Biochemist: The target is a SnoaL-like domain-containing protein, and the binder is a 63-residue minibinder.

The target sequence is MHPHAQLITDFYSAFQRRDAQAMAACYHPEVEFSDAAFVGLRRREPGAMWLMLCERGKDLEVTFRDVQADDHRGRAHWDANYTFSGTGRKVLNRIDAEFEFRDGKIVRHRDHFDFWTWSRQALGPTGLVLGWTPLLKKKVQSKARKSLDIFMRERGIPQE

The starting binder is DDKFLEALAAALKELIDYLHKNPGPENDELAPEAEEMYNVIKFLLIDDDEDNEEVAAFFGLVQ

Predicted starting complex, target first:
Amino acid sequence: MHPHAQLITDFYSAFQRRDAQAMAACYHPEVEFSDAAFVGLRRREPGAMWLMLCERGKDLEVTFRDVQADDHRGRAHWDANYTFSGTGRKVLNRIDAEFEFRDGKIVRHRDHFDFWTWSRQALGPTGLVLGWTPLLKKKVQSKARKSLDIFMRERGIPQE
Amino acid sequence: DDKFLEALAAALKELIDYLHKNPGPENDELAPEAEEMYNVIKFLLIDDDEDNEEVAAFFGLVQ
Repeated sequence: MHPHAQLITDFYSAFQRRDAQAMAACYHPEVEFSDAAFVGLRRREPGAMWLMLCERGKDLEVTFRDVQADDHRGRAHWDANYTFSGTGRKVLNRIDAEFEFRDGKIVRHRDHFDFWTWSRQALGPTGLVLGWTPLLKKKVQSKARKSLDIFMRERGIPQE
Repeated sequence: DDKFLEALAAALKELIDYLHKNPGPENDELAPEAEEMYNVIKFLLIDDDEDNEEVAAFFGLVQ
């Protein structure tokens, strides 16, 4: 197994154990992360986001497959099964992950999932009616950013 | 953008009031959906310039 493929496997295995510290250890200090809700997270922010999710996702179940990597890039597929705390609705989110590496660590991480499909599951009728619009997506991004900012401040996690 | 969501919330509040005043099998089934939509929109309208417990506890938005 390529060392970068092992690194991705270690990342998701740690996620399954809710070991956010081990997840963050897979990241380069200059890591950048983005998905449909958390745009442009850098440095300590991605690790803090995973910590927040591991702590607050009481019923979160993670599965992953199709881990592949070479010297430069990696990919995996993973599923998140959880109860969305804002509405109490069950979510199964199917995510395609892409990775880039530096110094044996993940330096870029991009998750891709269908935002409208997610929003219909998590937000019910609001997602059904508005989830295809940039309006809802941008509002969700704003709330996600604010939630992470509050979490990091309360835990004393520096933005630097 | 907030003006649109505020108008939608106001319209949903009127719809919810109508459904409660006019009970019946279809209206009773629709009312909880309208109420949930109203509550989500009110959440989205919370001002980002201030700390809020609901926003602070916002989990797993997309994960």

Where do they meet?

Structural biologist: The target's site includes a hydrophobic stretch from L123 to L136, a basic helix bearing K139, K143 and K146, and a strand and loop running from W78 to R89. All structures and binding effects here are inferred by computation, not measured.

Biochemist: With the starting binder as the baseline, what does D1N/V40P do?

Structural biologist: It is strongly disfavored by the calculation. Binder residue 1 only grazes target L135 either way. P40 keeps valine's contact with target T126, but proline may distort the binder's second helix, where E33 loses its salt bridge to target R89.

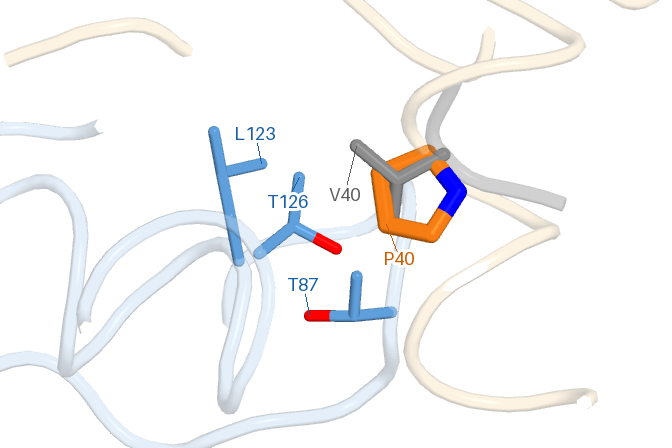
V40P near target T87, L123 and T126, with the old side chain gray, the new one orange and target residues blue. The close-ups each come from a single predicted structure, whose polar contacts are dashed; only those that persist from model to model count as bonds in the text.

Biochemist: And L5K/V55A?

Structural biologist: Predicted affinity is far lower. In the baseline, L5 rests against target L135 and K139, and V55 against target K146. The design has no reliable pose, so repulsion between the new lysine and target K139 is only a possibility.

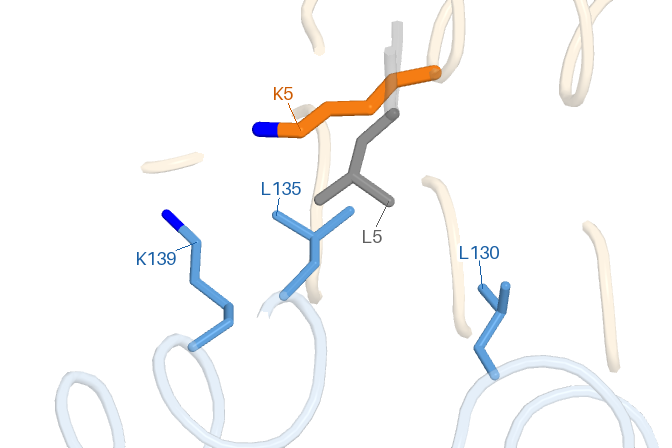
L5K beside target L130, L135 and K139.

Biochemist: What about M37F/A57K?

Structural biologist: It comes out ahead in the prediction and becomes the baseline. Like methionine, binder F37 lies against target P125, T126 and V129, a patch that may suit a rigid ring. Binder residue 57, previously in faint contact, gains a backbone hydrogen bond to target S85. Either replacement could be responsible.

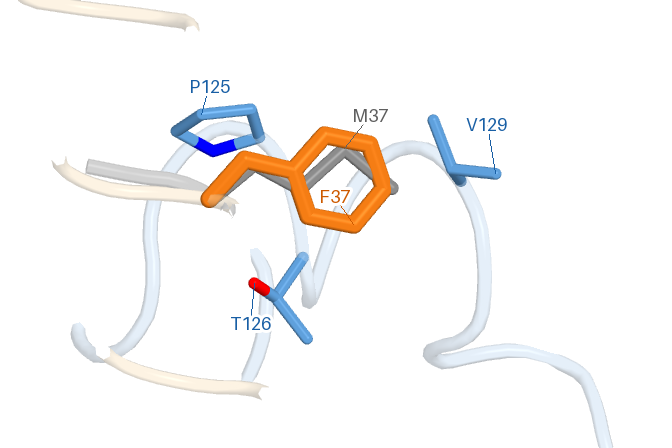
M37F with target P125, T126 and V129.

Biochemist: How does E36H/F59W fare?

Structural biologist: The calculation disfavors it. Binder H36 hydrogen-bonds to target R89 where glutamate makes a salt bridge. Binder W59 keeps phenylalanine's contact with target K143 and adds F84, L123 and V140, yet the extra packing doesn't carry the pair.

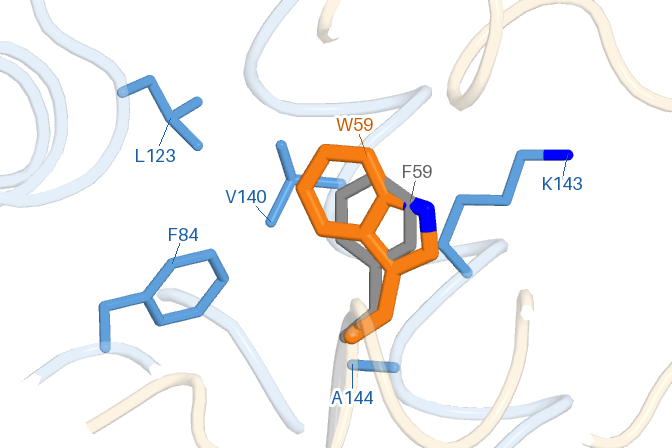
F59W among target F84, L123, V140 and K143.

Biochemist: And I41D/F58M?

Structural biologist: That design falls far behind in the prediction. Binder I41 skims target T126 and L130, while aspartate finds no steady partner in these largely nonpolar surroundings. Binder M58 stays against target G86 but loses the aromatic contact with target F84. Both changes plausibly hurt.

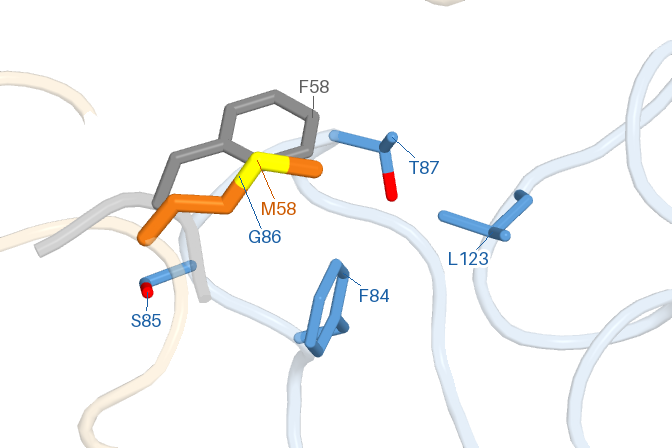
F58M beside target F84, S85 and G86.

Biochemist: What happens with L5I/G60K?

Structural biologist: Predicted affinity drops sharply. Binder I5 keeps target L135 but loses K139. Binder K60 presses against target R56, which glycine only brushes, so neighboring positive charges may add to the cost.

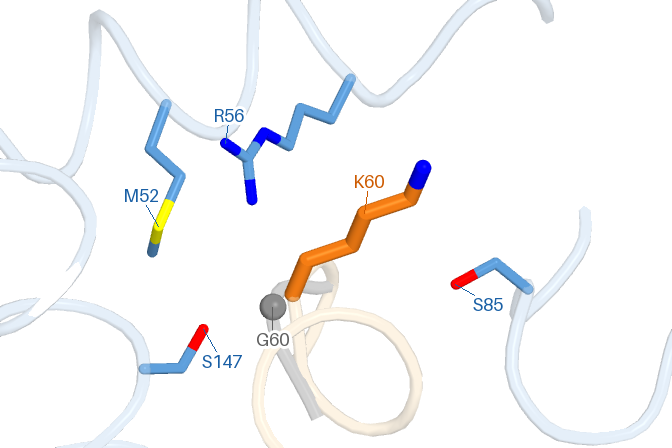
G60K near target M52, R56, S85 and S147.

Biochemist: And V55K alone?

Structural biologist: It comes out behind in the prediction. Valine sits against target K143, whereas lysine makes no lasting contact, perhaps repelled by that basic helix. Binder D51 also loses its salt bridge to target K146.

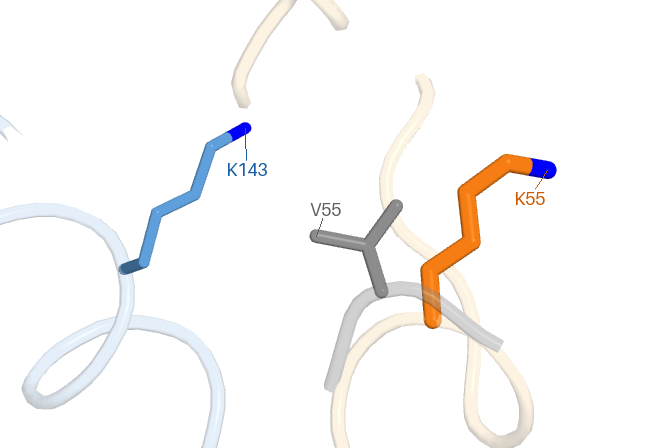
V55K with target K143.

Biochemist: What does F37Y/F59L do?

Structural biologist: The calculation heavily disfavors it. The baseline's F37 covers the target patch around P125, and its F59 meets target K143. No dependable pose emerges for the design, so contacts can't apportion the blame.

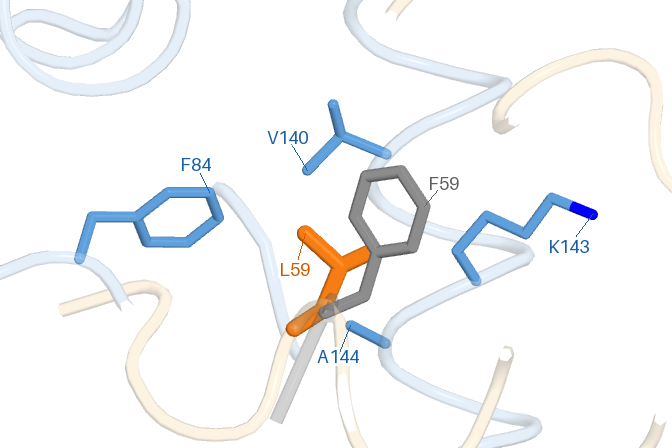
F59L near target F84, V140, K143 and A144.

Biochemist: And D2E/F37Y?

Structural biologist: Predicted affinity is much lower. Binder E2 keeps the salt bridge to target K139, and binder Y37 keeps phenylalanine's partners, though binder F4 loses target L135. The contacts explain little. Both tyrosine designs do poorly, suggesting the hydroxyl is unwelcome, but neither isolates it.

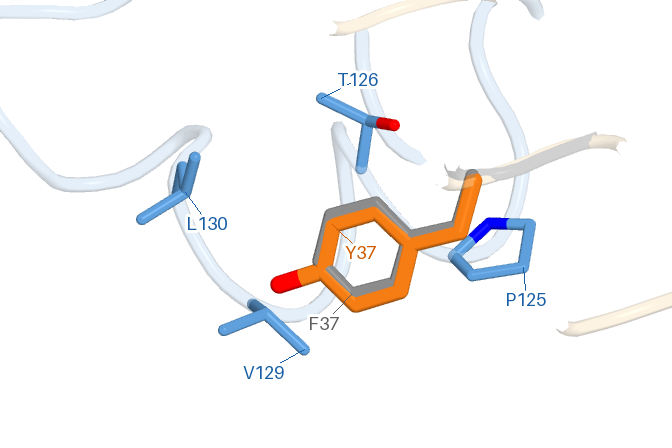
F37Y beside target P125, T126, V129 and L130.

Biochemist: How about E36S?

Structural biologist: Predicted affinity is about unchanged, and the baseline stays. Serine trades the salt bridge with target R89 for a hydrogen bond and touches target P125, while binder V40 reaches target L123. The gains may offset the loss.

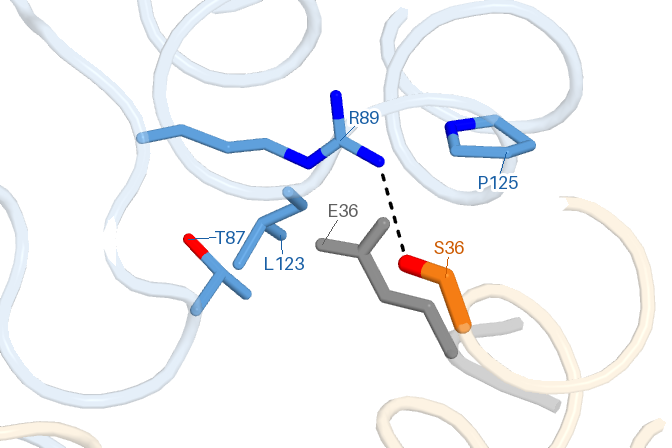
E36S with target T87, R89, L123 and P125.

Biochemist: And L44K/G60A?

Structural biologist: It lands far behind in the prediction. Binder L44 normally nestles against target L136 and K139, while binder G60 makes only glancing contact. Lysine probably suits leucine's greasy, basic surroundings poorly, but there is no trustworthy pose to check.

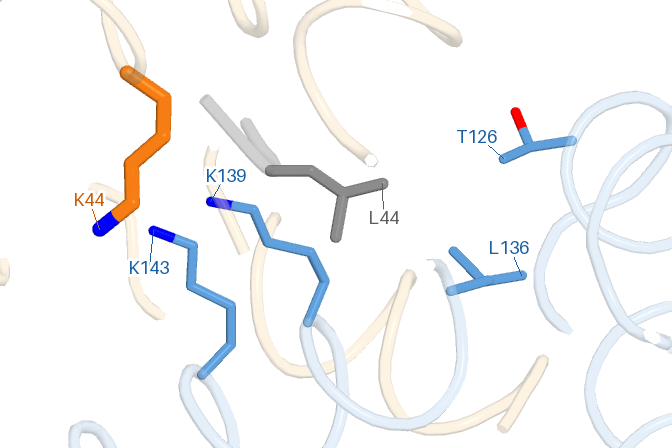
L44K, overlaid on the baseline's pose, with target T126, L136, K139 and K143.

Biochemist: What about L5R/F43N?

Structural biologist: It is strongly disfavored by the calculation and can't be placed reliably. Binder F43 hardly reaches target K143, whereas binder L5 lies against target L135 and K139. Every design replacing that leucine suffers, which suggests it matters, although each carries another replacement.

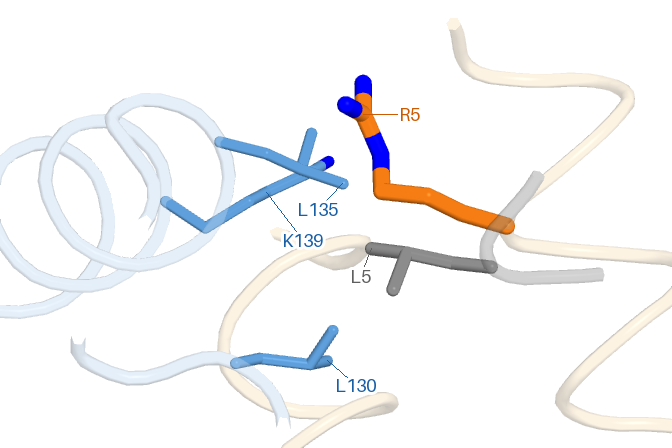
L5R, overlaid on the baseline's pose, with target L130, L135 and K139.

Biochemist: And A56V?

Structural biologist: It comes out roughly level in the prediction, so alanine stays. Valine gains contact with target I150 but gives up backbone hydrogen bonds to target R56 and S147, possibly an even trade.

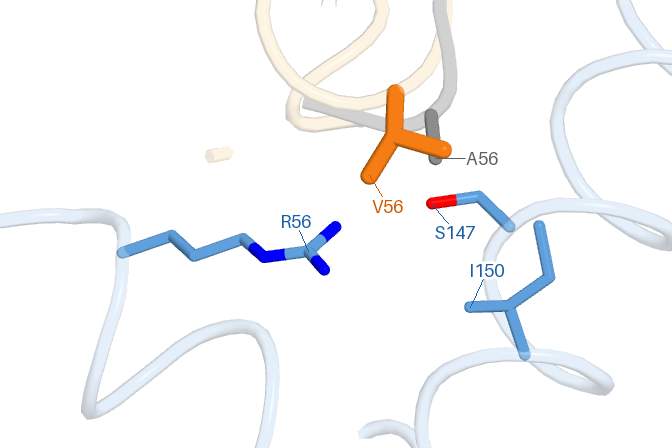
A56V near target R56, S147 and I150.

Biochemist: What does I46Q do?

Structural biologist: Predicted affinity is lower. This binder loop position keeps its backbone hydrogen bond to target K143. Binder D51 loses contact with target I150, but that offers no clear explanation.

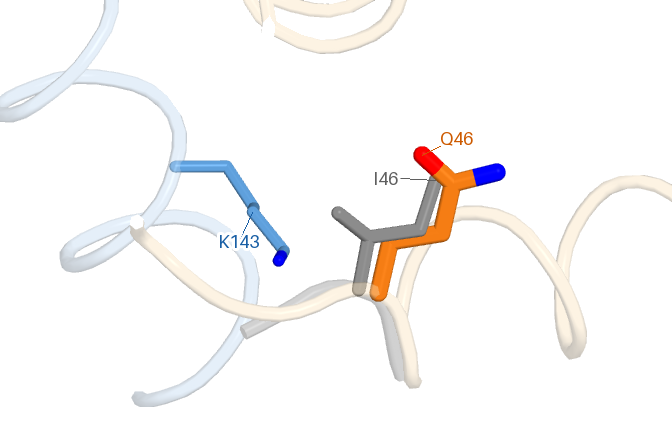
I46Q beside target K143.

Biochemist: And L61T?

Structural biologist: The calculation favors it, making it the baseline. Leucine, in the binder's tail, touches target L53, R56, G57, Y82 and F84. Threonine gives up G57 and F84 but hydrogen-bonds to target S85, and binder F58 gains backbone hydrogen bonds to target S85 and G86. A small polar side chain seems to help the binder settle against this loop.

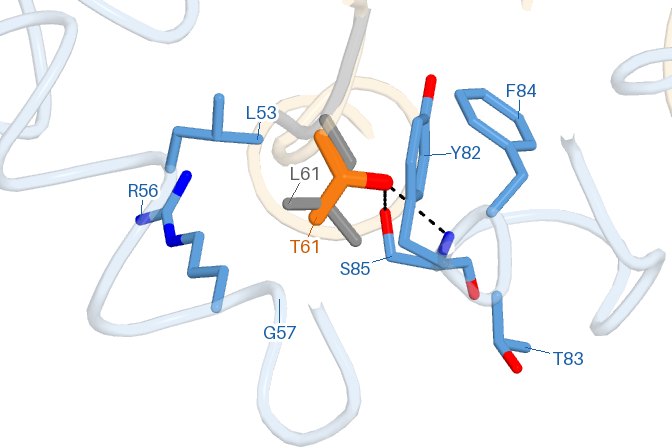
L61T among target L53, R56, Y82, F84 and S85.

Biochemist: How does E36N compare?

Structural biologist: It comes out behind in the prediction. The salt bridge to target R89 becomes a hydrogen bond. Serine tolerates that same exchange, so lost charge can't be the whole story. Asparagine may lack the compensation of serine's contact with target P125.

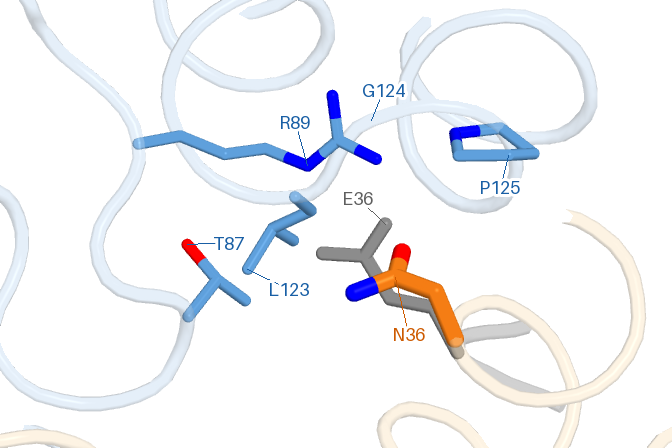
E36N near target T87, R89, L123 and P125.

Biochemist: And L8Y/G60W?

Structural biologist: Predicted affinity is far lower. Binder residue 8, in the first helix, stays at the interface's fringe. Binder G60 now makes a backbone hydrogen bond to target S85, which tryptophan loses while merely grazing target L53 and S147. The tail may need glycine's flexibility, though no design changes it alone.

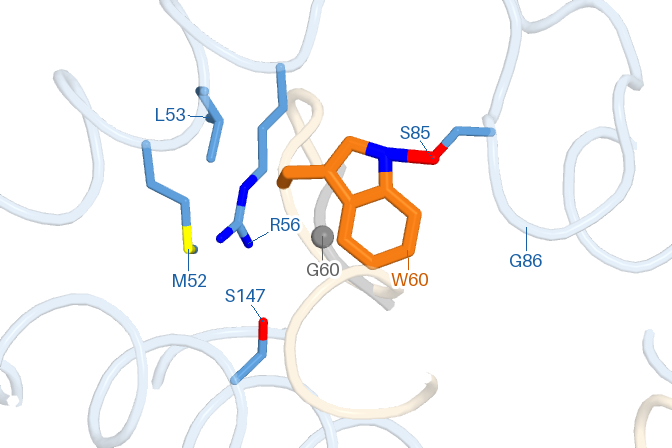
G60W with target L53, R56, S85 and S147.

Biochemist: What about F43V/Q63V?

Structural biologist: Predicted affinity is higher, and this becomes the baseline. Binder residue 43 scarcely meets target K143 either way. At the binder's tip, V63 keeps target L53 and W78, exchanges W50 for packing against A80 and Y82, and adds a backbone hydrogen bond to target W118. Valine plausibly suits this hydrophobic pocket, but the replacements aren't separated.

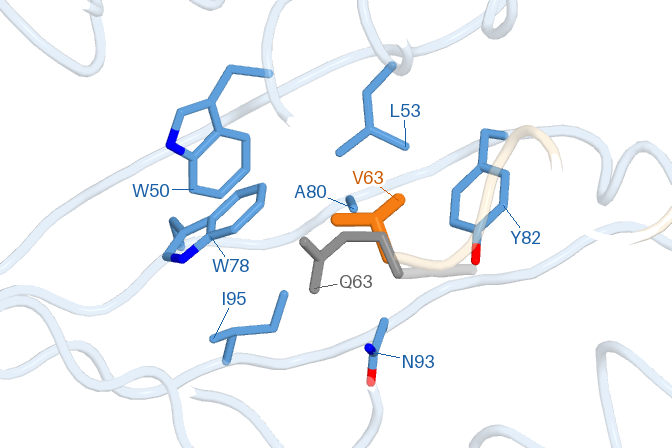
Q63V among target W50, L53, W78, A80 and Y82.

Biochemist: And V62I?

Structural biologist: The calculation shows no real preference, so valine stays. Isoleucine keeps target F38 and W118 and adds A37 and A144, but binder T61 loses its backbone hydrogen bond to target Y82, perhaps cancelling the gain.

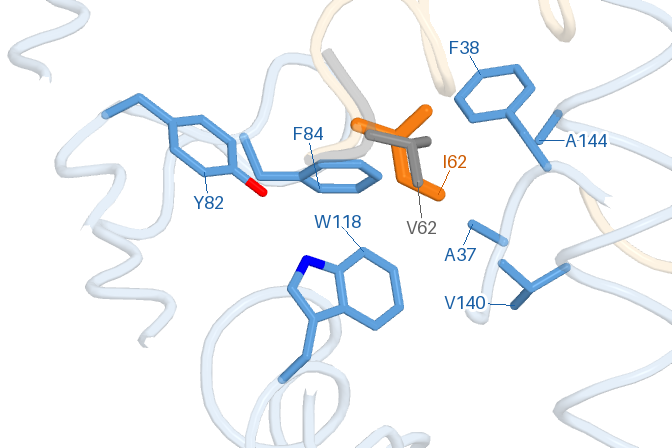
V62I with target A37, F38, W118 and A144.

Biochemist: Which design is best overall?

Structural biologist: The one carrying M37F/F43V/A57K/L61T/Q63V. It comes out far ahead of the start in the prediction, with a confidently modelled interface.

Its sequence is DDKFLEALAAALKELIDYLHKNPGPENDELAPEAEEFYNVIKVLLIDDDEDNEEVAKFFGTVV

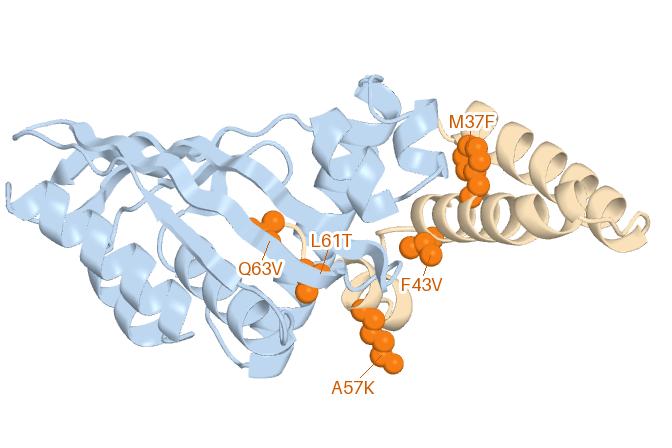
The whole final complex, with the target pale blue, the binder pale orange and side chains that differ from the start as orange spheres.

Biochemist: So what does this target want from a binder?

Structural biologist: The predictions favor nonpolar side chains along the target's hydrophobic stretch: binder F4 and L5 against target L135, and binder F37 and V40 around target T126. Acidic binder residues D2, D48 and D51 pair with the target's basic helix. Binder E33 and E36 meet target R89, although serine also serves at 36.

Toward the binder's end, they favor aromatic F58 and F59 against target F84, glycine at 60, threonine at 61 to hydrogen-bond with target S85, and compact hydrophobic residues at 62 and 63.

They disfavor lysine at binder position 55, glutamine at 46 and asparagine at 36. On the weaker evidence of paired replacements, they also argue against positive charge at 5, 44 or 60, tyrosine at 37, proline at 40, aspartate at 41 and bulk at 60.